A small, polar protein offers a binder little oily surface to grip, and burying its polar groups costs hydrogen bonds to water that the interface must repay. The target here, a proteinase inhibitor from Bdelloidea, posed this problem at a site joining an acidic helix, short strands and polar loops. The binder was a nanobody.

Target sequence: MPTSTTKTCWPELVGKTGDEAVQLIKEESGLSKVHVCGPGSRTTRDIDDERVRVYVDENNQVTTEPSVG

Starting nanobody: QVQLVESGGGSVQAGGSLRLSCAASGVTRPIYSMGWFRQAPGKQREFVAAINVDSGSTYYADSVKGRFTITRDNAKNTMYLQMDSLKPEDTAVYYCNALIWNEYYEGDLYWGQGTQVTVSS

Co-folded model of the target and the binder:
């Protein structure tokens, strides 16, 4: 079976600012690879179980629930 | 290299006012947002306010709405936090931050070193 039941997604952060989202995810998860991704960002298609991408619109609001990957 | 420097902290009596400044230097890429967090002893760092650079939209924690105002000088990479009607529970180290786009339009979060605000009853 896979590892722990550690939290891997943050649906409650949709609509928050990118600043709030990044800080909260780092505090809750302990992960350091937490980045804001804006409209026009090009992201790799790889999967990284130590990374969270926080997608925001042009108004600093999170648009998609952040998740590990 | 990016450097954020806070200033304007100090001691004030309850009901008083302070104005914090945050100057960004070494910025070679566009800033997406700038903001303020604070940390009181023994507590986690908490969000205070943020401003989106392009839209000018502002955001505030509920605990400071109506008392604090964030503004930015569009001609300079400098942000301000006007703090009015200060209360002892506002005592904390205040940190400015910035989300700055890299060449792939990923926003990296940068922090200042903090400025102490102390509100006496």

All structures and outcomes came from a prediction model's assessment of the interface, and none was measured in the laboratory. Residues are numbered sequentially along each chain, not by an antibody scheme. Each mutant was made from, and compared with, the best design so far.

## Mutant 1: G107F

The nanobody's Gly107, in CDR3, formed a backbone-to-backbone hydrogen bond with Val36 on a target strand. With phenylalanine there, predicted affinity was lower. The model could not place the mutant reliably, perhaps because so close an approach of two backbones left no room for a ring.

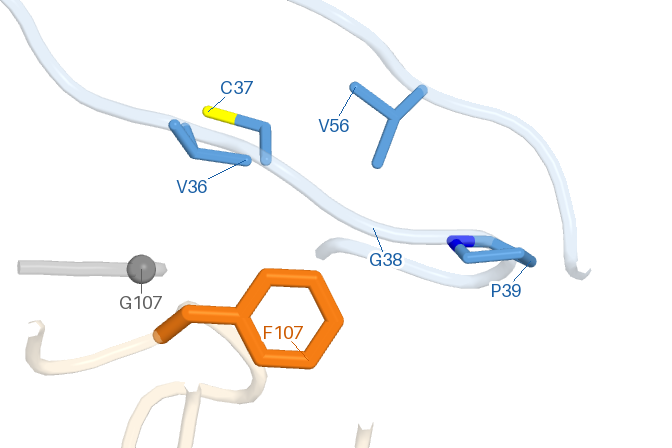
G107F near target Val36, Cys37 and Gly38, with the old side chain gray, the new one orange and target residues blue. These views use one predicted model apiece and draw its polar contacts as dashes; a bond that most other predictions lack is treated as absent in the text.

## Mutant 2: L99S

Leu99 in CDR3 rested against the target's Gly18, Asp19 and Val36, spanning helix and strand. The serine mutant was inferior by the score and yielded no dependable binding geometry. A small polar side chain probably left this space unfilled.

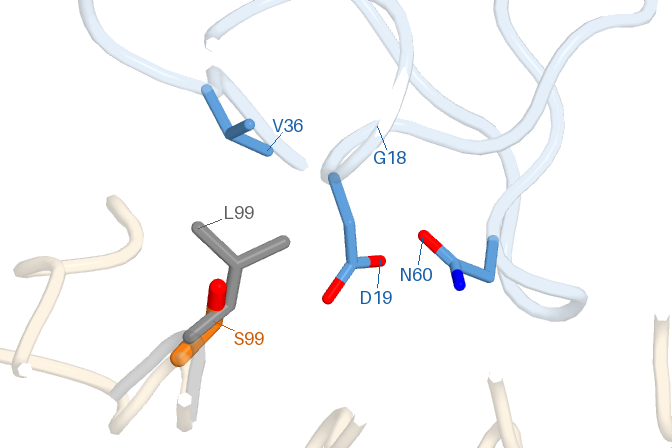
L99S, laid onto the earlier design's pose, with target Gly18, Asp19 and Val36.

## Mutant 3: Y59K

Tyr59 in CDR2 touched the target's Thr17 and Gln61 and hydrogen-bonded to the backbone of its Asn59. Lysine raised predicted affinity greatly, and the edit was kept.

Lys59 retained only the Thr17 contact, but the nanobody's Ser55 gained a hydrogen bond to the target's Glu58 backbone, while Ser57 reached target Asn59 and Leu109 reached target Gln23. A flexible, positive side chain may have suited the acidic surroundings and let CDR2 settle closer.

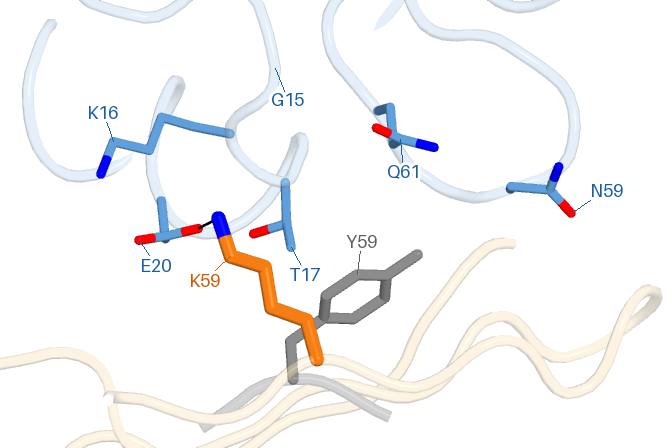
Y59K with target Thr17, Glu20, Asn59 and Gln61.

## Mutant 4: G107Q

Glutamine replaced the CDR3 glycine whose backbone bonded to target Val36. The modelled interaction became much weaker. The nanobody shifted, and Gln107 merely grazed the target's Val36, Gly38 and Ser41. The backbone bond disappeared, as did the hydrogen bond from binder Ser33 to target Asp19. Even a flexible side chain apparently pushed the backbones apart.

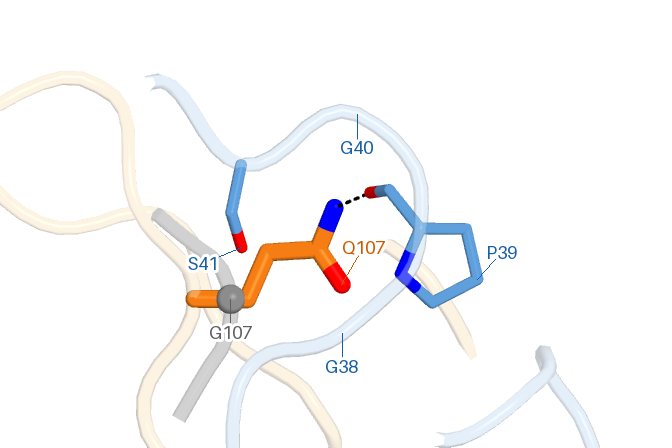
G107Q, with the old binder laid onto the new pose, near target Gly38, Pro39 and Ser41.

## Mutant 5: Y32I

Tyr32 in CDR1 lay against the target's Val56 and Asn60 and hydrogen-bonded to the backbones of Asp57 and Asn60. The isoleucine mutant was expected to be a far weaker binder. Ile32 only brushed target Val36 and Asn60, and both hydrogen bonds were gone. Either the ring or its hydroxyl could have been the important loss.

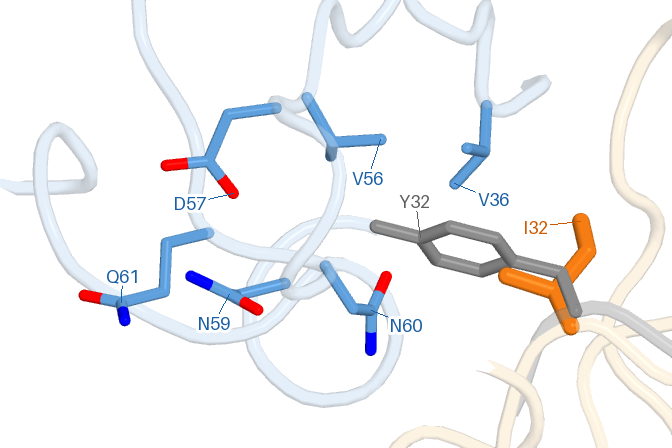
Y32I with target Val36, Val56, Asp57 and Asn60.

## Mutant 6: Y32F

This edit kept the ring that met target Val56 and Asn60 but removed its hydroxyl. Predicted affinity was essentially unchanged, and tyrosine stayed. Phe32 lost the hydrogen bonds yet lay against Val36, Val56 and Asn60. Together with the isoleucine result, this suggested that the ring's reach and flat surface mattered more than the hydroxyl.

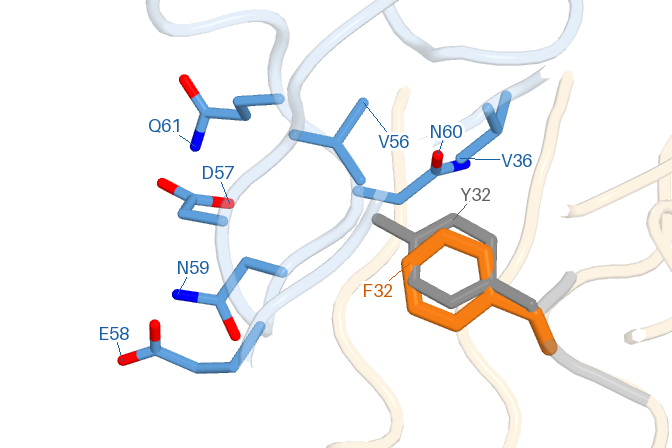
Y32F with target Val36, Val56, Asp57 and Asn60.

## Mutant 7: S33N

Ser33 in CDR1 hydrogen-bonded to Asp19 on the target helix. With asparagine, predicted affinity decreased sharply. Asn33 bonded to target Asn60 instead, and the nanobody's Trp101 lost contact with target Val36 and Gly38. The larger side chain seemed to gain its new partner at the expense of the fit of CDR3.

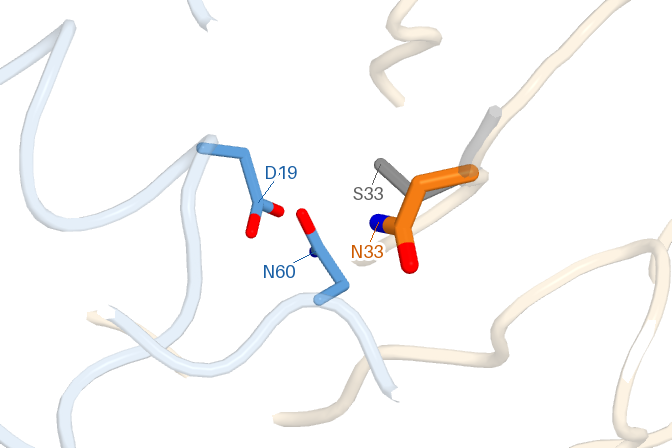
S33N with target Asp19 and Asn60.

## Mutant 8: N52D

Asn52 in CDR2 hydrogen-bonded to the backbone of target Glu58 and touched target Asn59. The aspartate mutant was far inferior by the score. The nanobody moved, Asp52 scarcely reached Glu58, and binder Ser55 lost its hydrogen bonds to that loop. Aspartate lacks the amide's hydrogen-bond donor, and its charge was probably unwelcome near the target's Asp57 and Glu58.

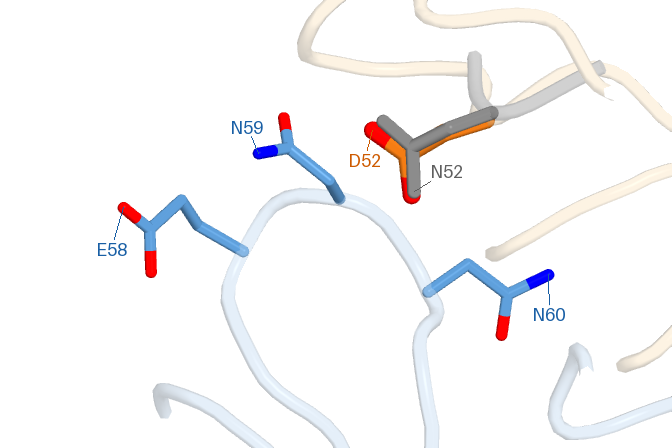
N52D with target Glu58, Asn59 and Asn60.

## Mutant 9: N52Q

Glutamine lengthened the same amide side chain, which had met target Glu58 and Asn59, by one methylene. The modelled interaction grew stronger, and this became the best design so far. Gln52 gave up the backbone hydrogen bond but lay along the target's Glu58, Asn59 and Asn60, while binder Trp101 gained contact with target Cys37. Broader, uncharged coverage of the loop plausibly outweighed the lost bond.

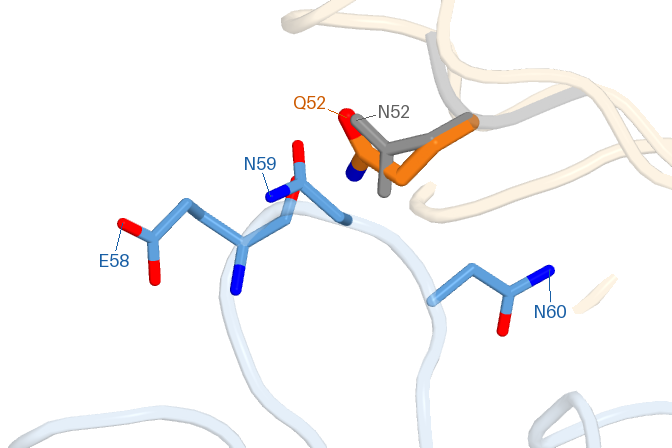
N52Q with target Glu58, Asn59 and Asn60.

## Mutant 10: K59F

By now, Lys59 in CDR2 touched target Thr17 and formed a salt bridge with Glu20, despite the like charge of target Lys16 nearby. Phenylalanine made predicted affinity much lower.

Phe59 contacted the target's Thr17, Asn59 and Gln61, much as tyrosine had. The salt bridge was lost, however, along with the hydrogen bonds from binder Ser55 to target Glu58 and Asn59. Both rings thus fared worse than lysine, suggesting that charge and flexibility counted for more here than aromatic surface.

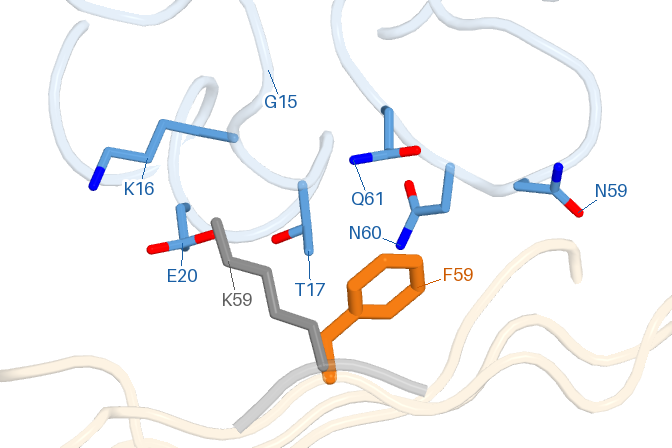
K59F with target Lys16, Thr17, Glu20, Asn59 and Gln61.

## Mutant 11: L99F

Phenylalanine replaced the CDR3 leucine lodged against target Gly18, Asp19 and Val36. This mutant was expected to bind far more weakly, and no convincing complex emerged. The edit preserved hydrophobicity, so the likely difficulty was the ring's size and rigid shape.

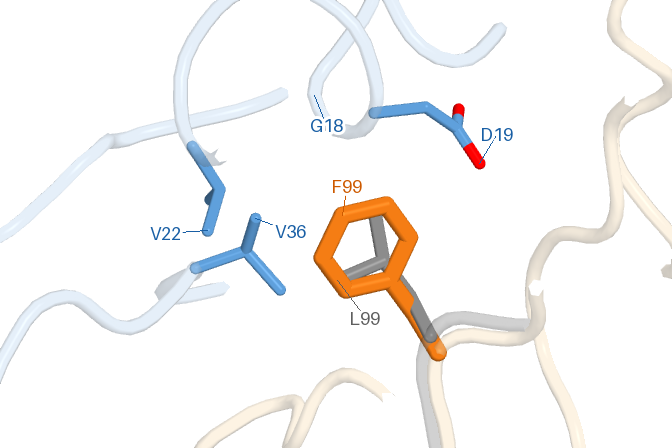
L99F, laid onto the earlier design's pose, with target Gly18, Asp19, Val22 and Val36.

## Mutant 12: D108Y

Asp108 in CDR3 hydrogen-bonded to His35 on the target strand. With tyrosine, predicted affinity increased, and the edit was carried forward.

Tyr108 lay against His35, and the framework's Phe37 and Phe47 gained contacts with target Glu20 and Thr17, respectively. Binder Asn97 took over from Ser33 as a hydrogen-bond partner of target Asp19. The ring probably offered histidine a broader surface, and removing a negative charge may also have helped against this acidic site.

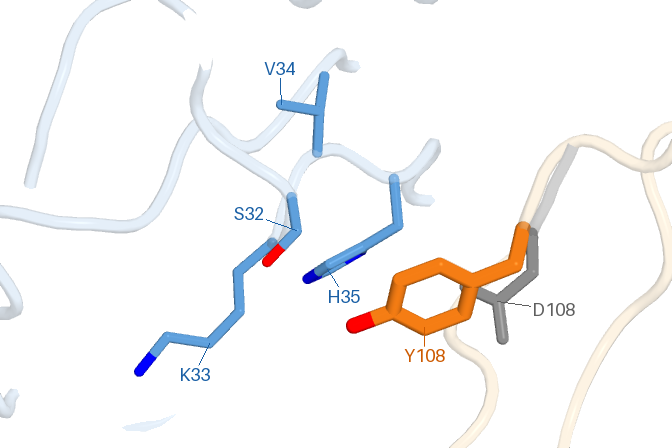
D108Y with target Lys33, Val34 and His35.

## Mutant 13: L99N

Asparagine, polar but similar in size, replaced the leucine touching target Gly18, Asp19 and Val36. The modelled interaction weakened greatly. Asn99 kept only the Val36 contact, and the nanobody's Leu109 and Trp111 lost, respectively, a contact and a hydrogen bond with target Gln23. Approximate size was apparently not enough without a nonpolar surface.

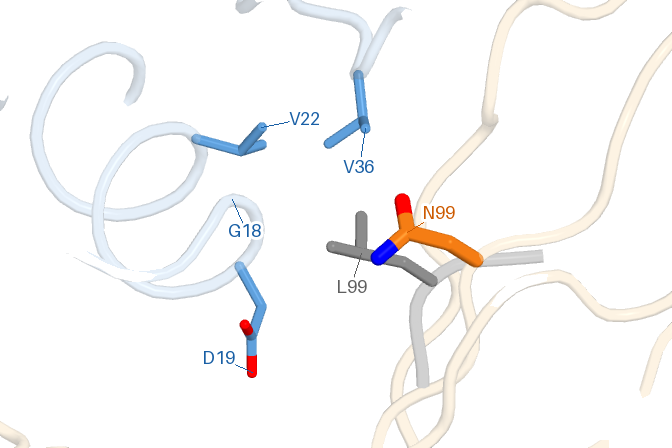
L99N with target Gly18, Asp19, Val22 and Val36.

## Mutant 14: Y105F

Tyr105 in CDR3 made only glancing contact with target Val36. The phenylalanine mutant was about equal by the score and was not adopted. Its contact was just as faint, so the hydroxyl seemed to contribute little at this edge of the interface.

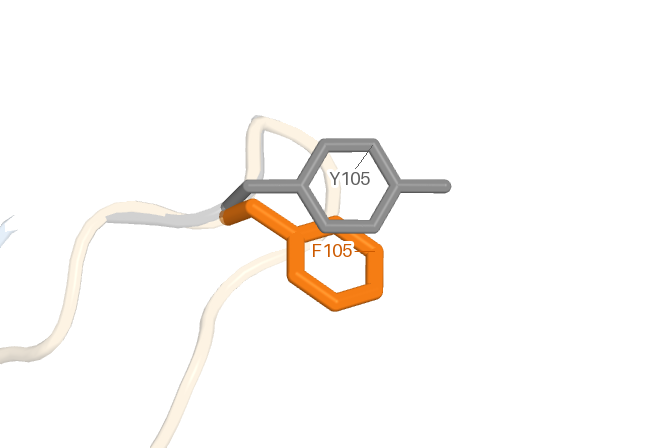
Y105F, with no target residue close enough to be drawn.

## Mutant 15: L99W

Tryptophan replaced Leu99 in the space bounded by target Gly18, Asp19 and Val36. Predicted affinity fell steeply, and the model found no trustworthy placement. As with phenylalanine, the side chain was probably too bulky to fit between helix and strand.

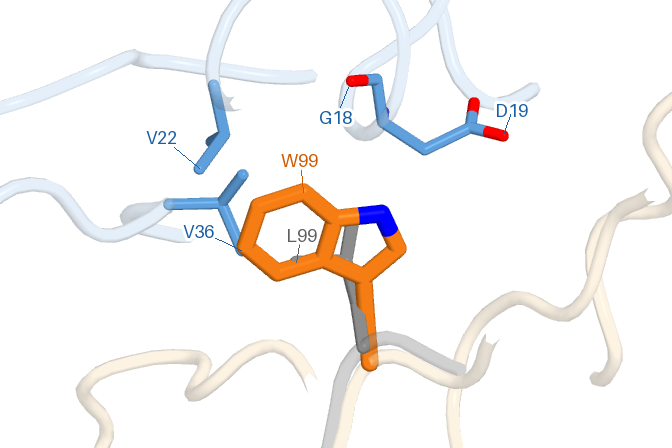
L99W, laid onto the earlier design's pose, with target Gly18, Asp19, Val22 and Val36.

## Mutant 16: G107P

Proline replaced the glycine that paired with the backbone of target Val36. The mutant was expected to be a much weaker binder, and its position on the target was left uncertain. Proline has no backbone NH to donate and restricts the chain's conformation. Since phenylalanine and glutamine had also been unfavorable, the position probably needed glycine's small size or backbone freedom.

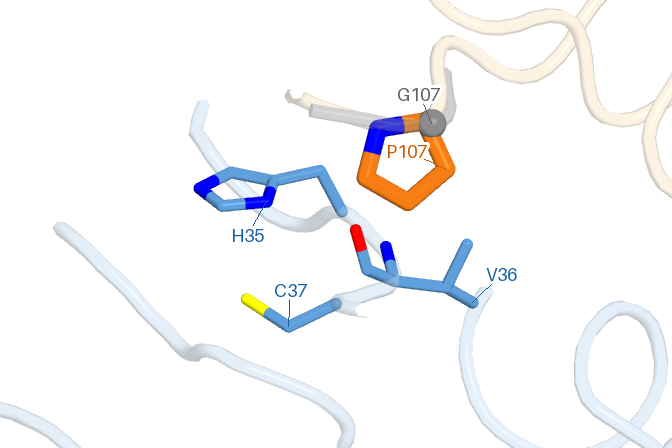
G107P, laid onto the earlier design's pose, with target His35, Val36 and Cys37.

## What the predictions favored

The best design overall was mutant 12, carrying Y59K+N52Q+D108Y. Its predicted affinity was far higher than that of the starting nanobody, and its interface was modelled with confidence.

Final nanobody: QVQLVESGGGSVQAGGSLRLSCAASGVTRPIYSMGWFRQAPGKQREFVAAIQVDSGSTKYADSVKGRFTITRDNAKNTMYLQMDSLKPEDTAVYYCNALIWNEYYEGYLYWGQGTQVTVSS

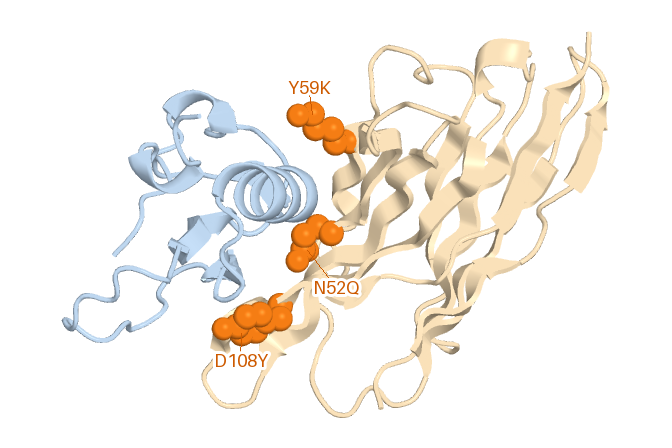
The final complex, with the target pale blue, the nanobody pale orange and the side chains that differ from the start as orange spheres.

The predictions favored a close-fitting core: leucine at binder position 99 between the target's helix and Val36, glycine at 107 against the Val36 backbone, and an aromatic ring at 32 against Val56 and Asn60. Around it, they preferred lysine at 59 near target Glu20, glutamine at 52 along the loop from Glu58 to Asn60, tyrosine at 108 against His35, and serine over asparagine at 33. The nanobody's Phe37, Phe47, Trp101, Leu109 and Trp111 also lined the interface, although they were never varied.

The hydroxyls of binder Tyr32 and Tyr105 appeared dispensable. The changes to avoid, by these predictions, were polar or aromatic residues at 99, replacement of Gly107, loss of the ring at 32, a ring at 59, and a negative charge at 52 facing the target's acidic loop.